# Mutations in an antibody Fv directed at a secreted Pseudonocardiaceae protein

Target, a secreted protein from Pseudonocardiaceae: MTIAKELSGRAKAMLRAVAAGRGELSGGREPDLYVDGLPCCDQMVTHDLVRAGLLRARRAVGLDERSDAELTDAGRAAIA

Starting Fv, numbered sequentially along each chain: VH: EVQLVQSGAEVKKPGESLKISCKGSGYTFTDYSLGWVRQMPGKGLEWMGIIHIGLDAIRYSPSFQGQVTISADKSISTAYLQWSSLKASDTAMYYCARPTSEGKTYPFGIWGQGTMVTVSS VL: DIQMTQSPSTLSASVGDRVTITCRASQSSDDDIAWYQQRPGKAPKLLIYKNSNLQSGVPSRFSGSGSGTEFTLTISSLQPDDFATYYCQHYDNENAEITFGQGTKVEIK

Structure prediction before any mutation:
């Protein structure tokens, strides 16, 4: 059994905002997170969450576009 | 119950500094944005700026950029609006407000009671 | 950024009247319109969000409609508690910018 990594308060806030339908991810290889239209100030955390498979874009979009963000099953479990 | 409680009324002189507060309770403070709205006597509502507490993301209205500072202290669930040097034209009611929990649509569903700031010589 | 212009600035009406307040956006808006009521000496209260959705606890006599650049708040039968100032609001989800209309005061005739 693998215990989920303890997330920082900022990482949890990002995941909860996406769970509430308030998040968007930009296109490209390192998507940036926008919450309520505000770019998050620490996108390294966003990139880590995407690479860890907790967070993803709902659809593929271009570099200057944003998609709704959604949680994966692992992402939902991480804030349960 | 979700509440925003603001600091009390202020009477100041031009040139003085001021920091007013807005304390949130009944919800996870770091999960939401918090906006500041000015209402000059007898006038309408003016958006001043917004902060997402947990993400430290701030946007100012162009009319207020450089005029005020928006900040927060997560440890006490409190946001602040601050002036380094007040002017008589800063006399107004100041509200803090939080969006509803509805999707991406972003109206202010929860409002503080307001802080009246009076700046006069 | 988007500008919101309300009309009329002041409206005189009687209890039971149907009241319509219009808000025009300077450029097209996609349902990101809210309406607020503010009674004298009180904080604003959210009535309508996302153009046409009634906020919980708001009487059904309030409704919102419109699209593109023109949006309306309708009070189907004005009640004594409805004499107040009403504001429309736009939120730009892409740029995190918020704009209020200048307000419409509804006064007793």
């Amino acid at each position: 059994m693998t215990i989920a990594k303890e997330l920082s308060g900022r990482a949890k806030a990002m995941l909860r905002a996406v769970a509430a339908g308030r998040g968007e991810l930009s296109g490209g290889r390192e998507p940036d997170l926008y919450v309520d239209g505000l770019p998050c100030c620490d996108q390294m955390v966003t990139h880590d969450l995407v690479r860890a498979g907790l967070l993803r874009a709902r659809r593929a979009v271009g570099l200057d576009e944003r998609s709704d963000a959604e949680l994966t099953d692992a992402g939902r479990a991480a804030i349960a | 119950e979700v509440q925003l409680v603001q600091s009390g009324a202020e009477v100041k002189k031009p040139g003085e500094s001021l920091k007013i507060s807005c304390k949130g309770s009944g919800y996870t403070f770091t999960d939401y944005s918090l906006g500041w709205v000015r209402q000059m006597p007898g006038k309408g509502l003016e958006w001043m700026g917004i902060i997402h507490i947990g993400l430290d993301a701030i946007r100012y209205s162009p009319s207020f950029q450089g005029q005020v500072t928006i900040s927060a202290d997560k440890s006490i669930s409190t946001a602040y609006l601050q002036w380094s040097s007040l002017k008589a034209s800063d006399t107004a009611m100041y509200y803090c407000a939080r969006p509803t929990s509805e999707g991406k649509t972003y109206p202010f569903g929860i409002w503080g009671q307001g802080t009246m700031v009076t700046v006069s010589s | 950024d988007i500008q919101m212009t309300q009309s009329p600035s002041t409206l005189s009406a009687s209890v039971g009247d149907r009241v319509t307040i219009t808000c025009r956006a300077s450029q097209s808006s996609d349902d990101d319109i809210a309406w607020y009521q503010q009674r004298p000496g009180k904080a604003p209260k959210l009535l309508i969000y996302k153009n046409s959705n009634l906020q919980s606890g708001v009487p059904s006599r309030f409704s919102g409609s419109g699209s593109g650049t023109e949006f309306t708040l309708t009070i189907s039968s004005l009640q004594p508690d409805d004499f107040a100032t009403y504001y429309c609001q736009h939120y730009d989800n892409e740029n995190a910018e918020i704009t209020f209309g200048q307000g419409t005061k509804v006064e007793i005739k």

All structures and binding changes described here are computational predictions, not laboratory measurements.

## Heavy S101Y

Looking at heavy S101Y, the predicted binding verdict is favorable. In CDR-H3, Ser101 only grazes target Ala20 and Arg22. Tyrosine lies against target Arg22 and Asp36 and hydrogen-bonds to both, while heavy Asp31 gains a backbone hydrogen bond to that arginine. A long aromatic side chain with a polar tip appears to suit this charged pair. The mutant becomes the parent sequence.

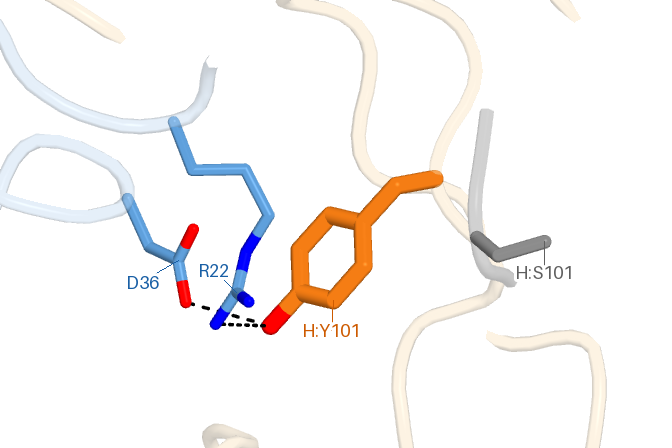
Heavy S101Y beside target Arg22 and Asp36, with the old binder laid onto the new pose (old side chain gray, new orange, target blue). The close-ups each come from a single predicted structure, whose polar contacts are dashed; some don't hold up in repeat predictions, and the text doesn't count them.

## Heavy I50L and Y106L, light N93R

After heavy I50L and Y106L with light N93R, the Fv is predicted to bind much tighter. Heavy Leu50 and Leu106 keep their predecessors' contacts with target Leu38 and Asp36, respectively. Light Arg93 retains a backbone hydrogen bond to target Arg66 and adds a salt bridge to target Glu24, against which heavy Lys104 stops packing. The new charge pair plausibly helps, although no mutation is tested alone here. All three are carried forward.

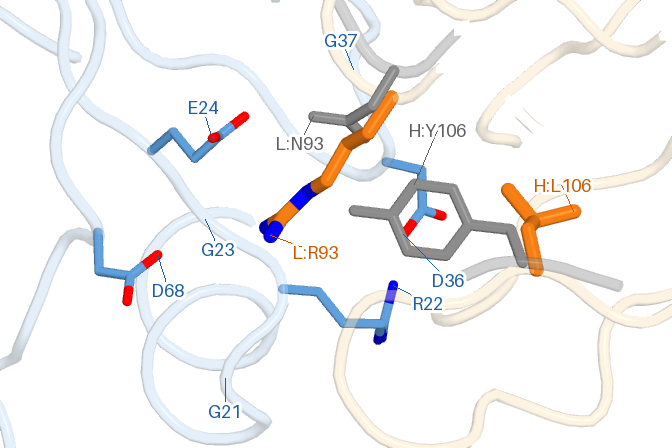
Light N93R and heavy Y106L near target Arg22, Glu24 and Asp36.

## Heavy G54S and Y101T, light Y91R

Heavy G54S and Y101T with light Y91R send predicted binding sharply down from the parent sequence. Heavy Ser54 gains a backbone hydrogen bond to target Arg10, but Thr101 loses the tyrosine's hold on target Arg22 and Asp36. Light Arg91 gives up a hydrogen bond to the target's Asp36 backbone, and light Ala96 leaves target Leu38. These losses probably outweigh the gain.

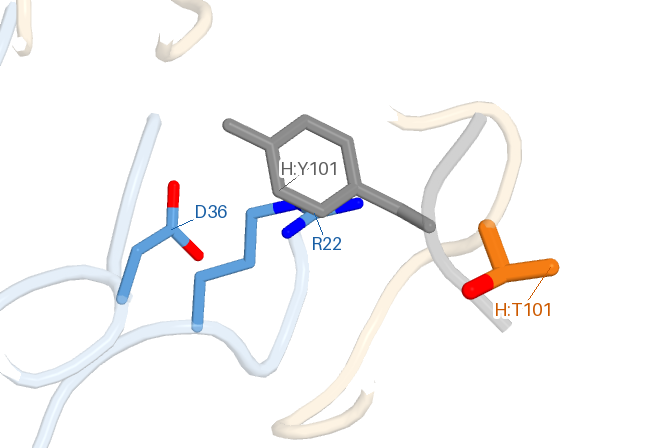
Heavy Y101T beside target Arg22 and Asp36.

## Heavy Y101D and L106F, light R93L

With heavy Y101D and L106F plus light R93L, computed affinity seems far lower than that of the parent sequence. The mutant cannot be placed reliably, so its contacts are unknown. Leucine cannot keep the salt bridge to target Glu24, and aspartate may repel target Asp36, but neither can be singled out.

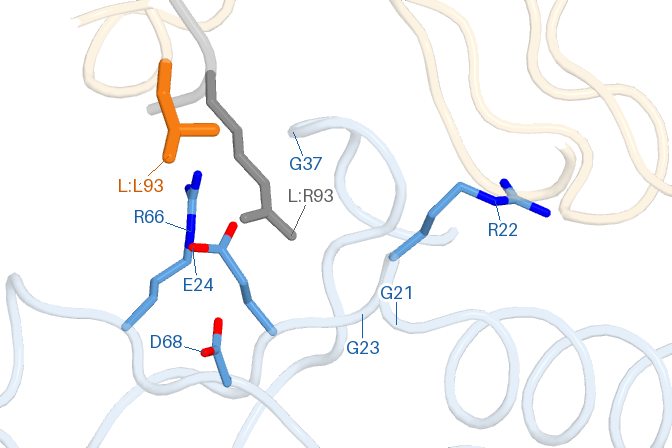
Light R93L, laid onto the parent pose, near target Glu24 and Arg66.

## Heavy H52R and Y101S, light Y91R

For heavy H52R and Y101S with light Y91R, the predicted verdict is strongly unfavorable. No dependable binding geometry emerges. Both replaced tyrosines hydrogen-bond to target Asp36 in the parent sequence, whereas heavy His52 only brushes that region. Losing those bonds while adding bulky cations near target Arg22 may be responsible.

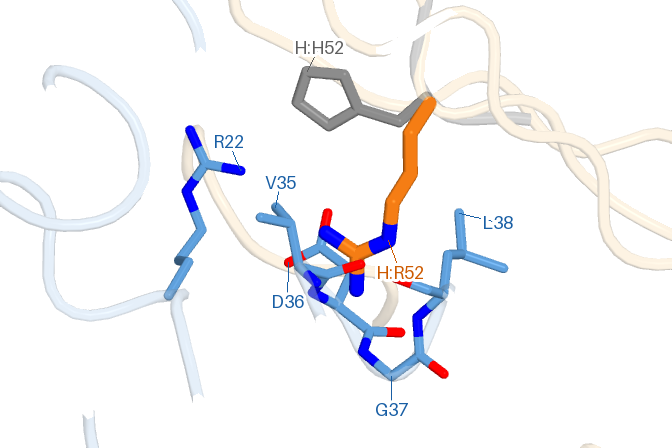
Heavy H52R, laid onto the parent pose, near target Arg22, Val35 and Asp36.

## Light A96E

After light A96E, the Fv is expected to bind much more loosely. In CDR-L3, Ala96 rests against target Gly37 and Leu38. Glutamate forms a salt bridge to target Arg66 but loses the leucine contact. Hydrogen bonds also disappear from light Tyr91 to target Asp36, and from light Arg93 and Glu94 to target Arg66. The larger, charged side chain apparently unsettles its whole loop.

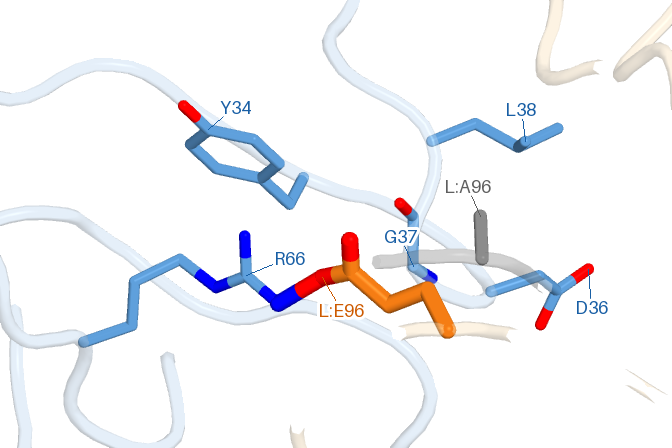
Light A96E near target Gly37, Leu38 and Arg66.

## Heavy Y101F, light A96P

Heavy Y101F and light A96P on the binder: predicted binding is far down against the parent sequence. Phenylalanine lies against target Ala20 and Arg22 but, lacking the hydroxyl, makes neither of tyrosine's hydrogen bonds. Proline keeps contact with target Gly37 and loses Leu38. Either mutation could account for the decline.

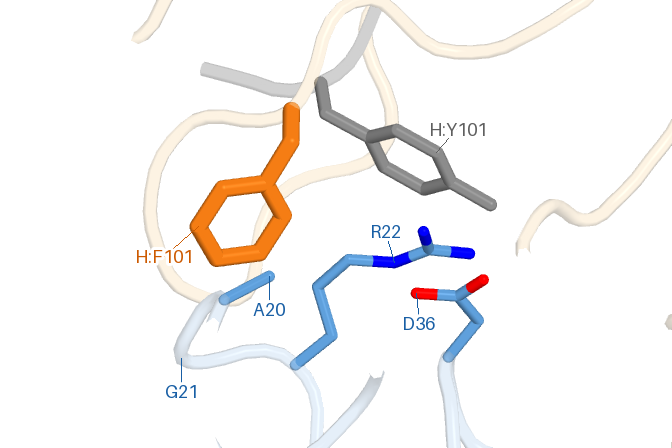
Heavy Y101F beside target Ala20, Arg22 and Asp36.

## Heavy I51L and L55A

The modelled affinity of the heavy I51L and L55A mutant appears higher than that of the parent sequence. In CDR-H2, residue 51 skims target Leu38 before and after. Heavy Ala55 keeps target Val35 but relinquishes Ala13, Met14 and Cys40. Meanwhile, heavy His52 settles against target Val35, and heavy Asp56 meets target Arg10 and forms a main-chain hydrogen bond with target Cys41. The smaller side chain may let the loop seat more closely, though the mutations are not separated. Both join the parent sequence.

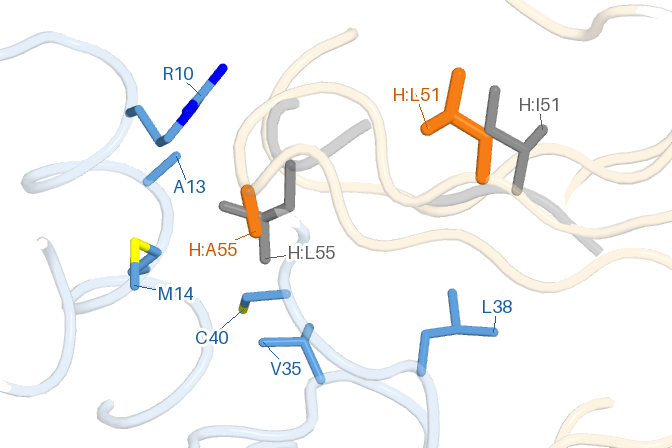
Heavy L55A and I51L near target Met14, Val35, Leu38 and Cys40.

## Heavy A55R

Looking at heavy A55R, the computed verdict is strongly unfavorable. Alanine sits against target Val35, whereas the arginine mutant has no trustworthy placement. A long cation probably fits poorly on this largely nonpolar patch beside target Arg10.

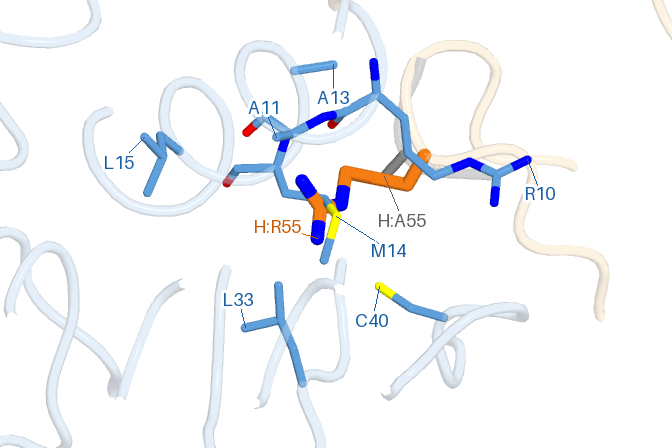
Heavy A55R, laid onto the parent pose, near target Arg10, Met14 and Cys40.

## Heavy L50I

After the reversion heavy L50I, the Fv is predicted to bind about as before. Both isomers contact target Leu38. Light Ala96 loses target Gly37 and Leu38, while light Arg93 gains target Asp36 and Gly37, and heavy Lys104 pairs with target Glu24. This tolerance suggests that I50L contributes little to the earlier triple mutant. Heavy Leu50 stays.

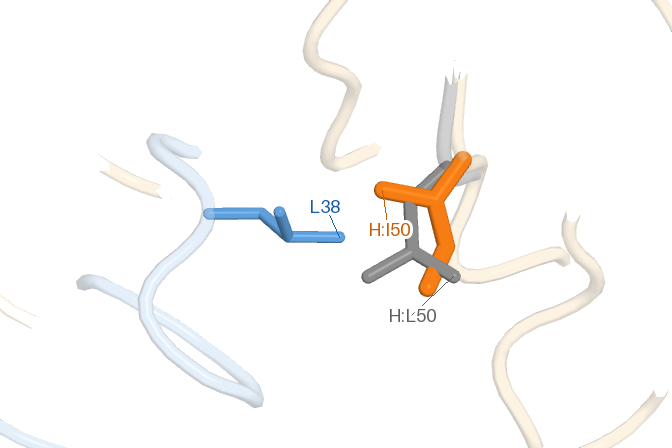
Heavy L50I beside target Leu38.

## Heavy L50P

Heavy L50P brings predicted binding down relative to the parent sequence. Proline still touches target Leu38, so the contacts do not explain the result. Its constrained backbone and missing amide hydrogen might disturb the base of CDR-H2.

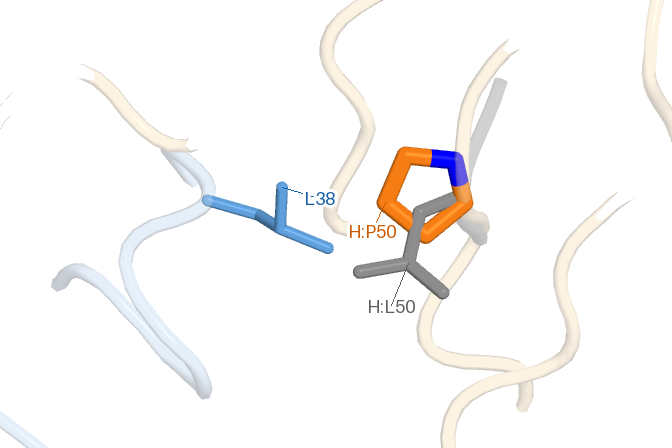
Heavy L50P beside target Leu38.

## Heavy L50I, Y101D and G103S

With heavy L50I, Y101D and G103S, predicted affinity seems lower than that of the parent sequence. Heavy Ile50 keeps target Leu38, and heavy residue 103 stays at the fringe of target Arg22. Heavy Asp101, however, makes no lasting contact, and heavy Asp31 loses its bond to that arginine. Since L50I alone is neutral, removing the tyrosine is the likeliest cause.

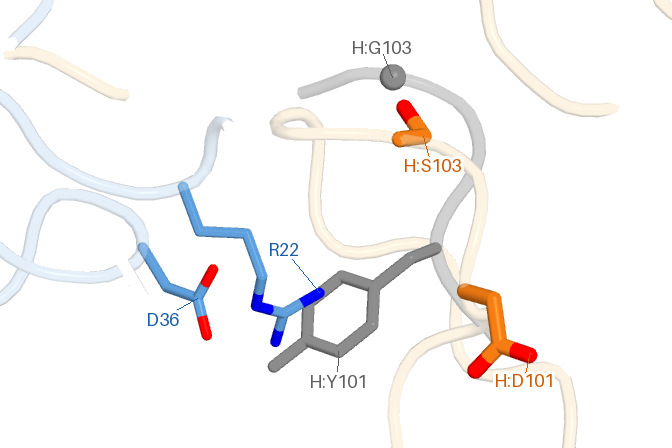
Heavy Y101D and G103S near target Arg22 and Asp36.

## Heavy A55W and Y101I

For heavy A55W with Y101I, the modelled verdict is strongly unfavorable. Tryptophan spreads beyond target Val35 to Arg10, Ala13, Met14, Cys40 and Cys41, yet heavy Asp56 loses its main-chain bond to the last of these. Isoleucine also fails to replace the tyrosine's contacts. Broader packing apparently cannot repay the lost hydrogen bonds.

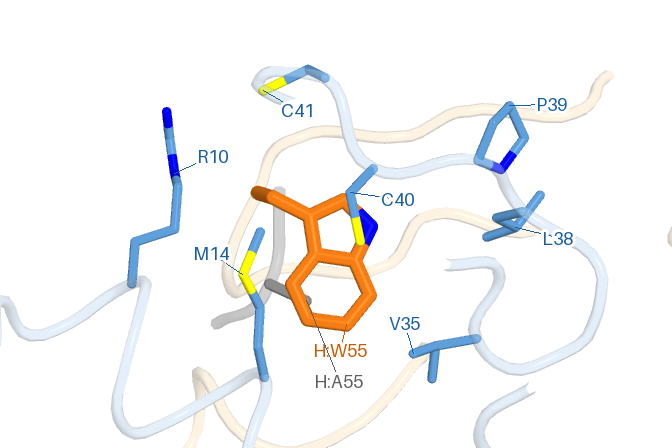
Heavy A55W near target Arg10, Met14, Val35 and Cys41.

## Heavy G54L and Y101G

After heavy G54L and Y101G, the Fv is expected to bind far more loosely. In a shifted pose, leucine reaches target Ala13 and Val35 and bonds through its backbone to Cys41, where glycine made little contact. Heavy Leu50 and Ala55 lose their respective partners, target Leu38 and Val35, and heavy Gly101 scarcely reaches target Arg22. Added bulk, the missing tyrosine or both may drive the shift.

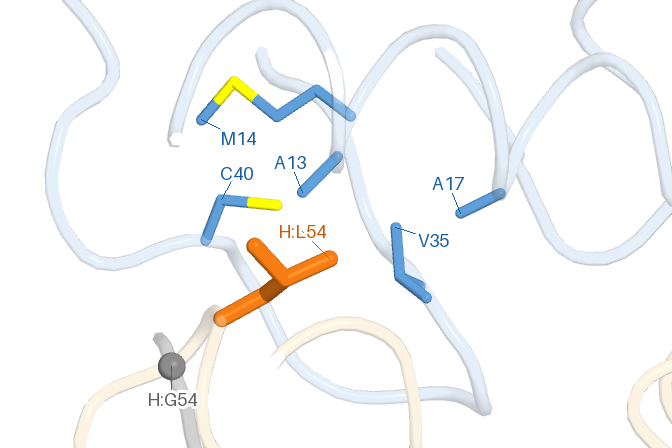
Heavy G54L near target Ala13 and Val35, with the old binder laid onto the new pose.

## Light E94D

Light E94D leaves predicted binding essentially flat against the parent sequence. The backbone hydrogen bond to target Arg66 survives the shorter side chain, which may explain the tolerance. Aspartate lies near the like-charged target Glu24 without evident cost. Light Glu94 is retained.

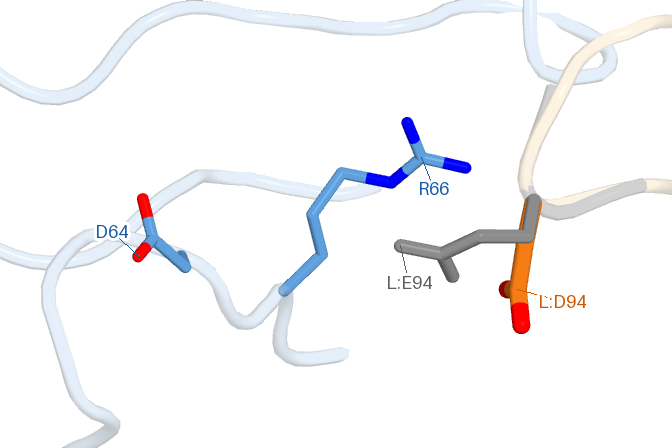
Light E94D near target Asp64 and Arg66.

## What the predictions favor

The best design combines heavy I50L, I51L, L55A, S101Y and Y106L with light N93R, and is predicted to bind far better than the starting Fv.

Final sequence: VH: EVQLVQSGAEVKKPGESLKISCKGSGYTFTDYSLGWVRQMPGKGLEWMGLLHIGADAIRYSPSFQGQVTISADKSISTAYLQWSSLKASDTAMYYCARPTYEGKTLPFGIWGQGTMVTVSS VL: DIQMTQSPSTLSASVGDRVTITCRASQSSDDDIAWYQQRPGKAPKLLIYKNSNLQSGVPSRFSGSGSGTEFTLTISSLQPDDFATYYCQHYDRENAEITFGQGTKVEIK

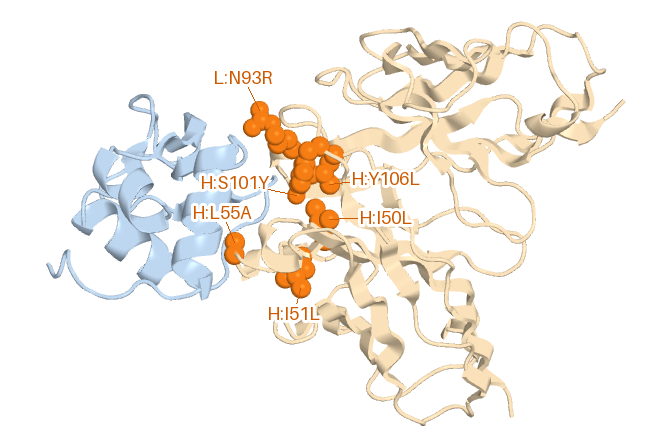
The final complex, with the target pale blue, the binder pale orange and side chains that differ from the start as orange spheres.

The predictions favor tyrosine at heavy 101, bridging target Arg22 and Asp36. Its introduction is the only gain traced to a single mutation, and every mutant replacing it fares worse, although each carries other changes. The favored light chain offers Tyr91 to the backbone of target Asp36, Arg93 to target Glu24, and either acidic residue at 94 for a backbone bond to target Arg66.

Around target Val35 and Leu38, modest nonpolar side chains are preferred: leucine or isoleucine at heavy 50, and alanine at heavy 55 and light 96, with heavy Asp56 reaching target Arg10 and Cys41. The predictions argue against proline at heavy 50, arginine at heavy 55, glutamate at light 96 and, more generally, new contacts gained at the expense of existing hydrogen bonds.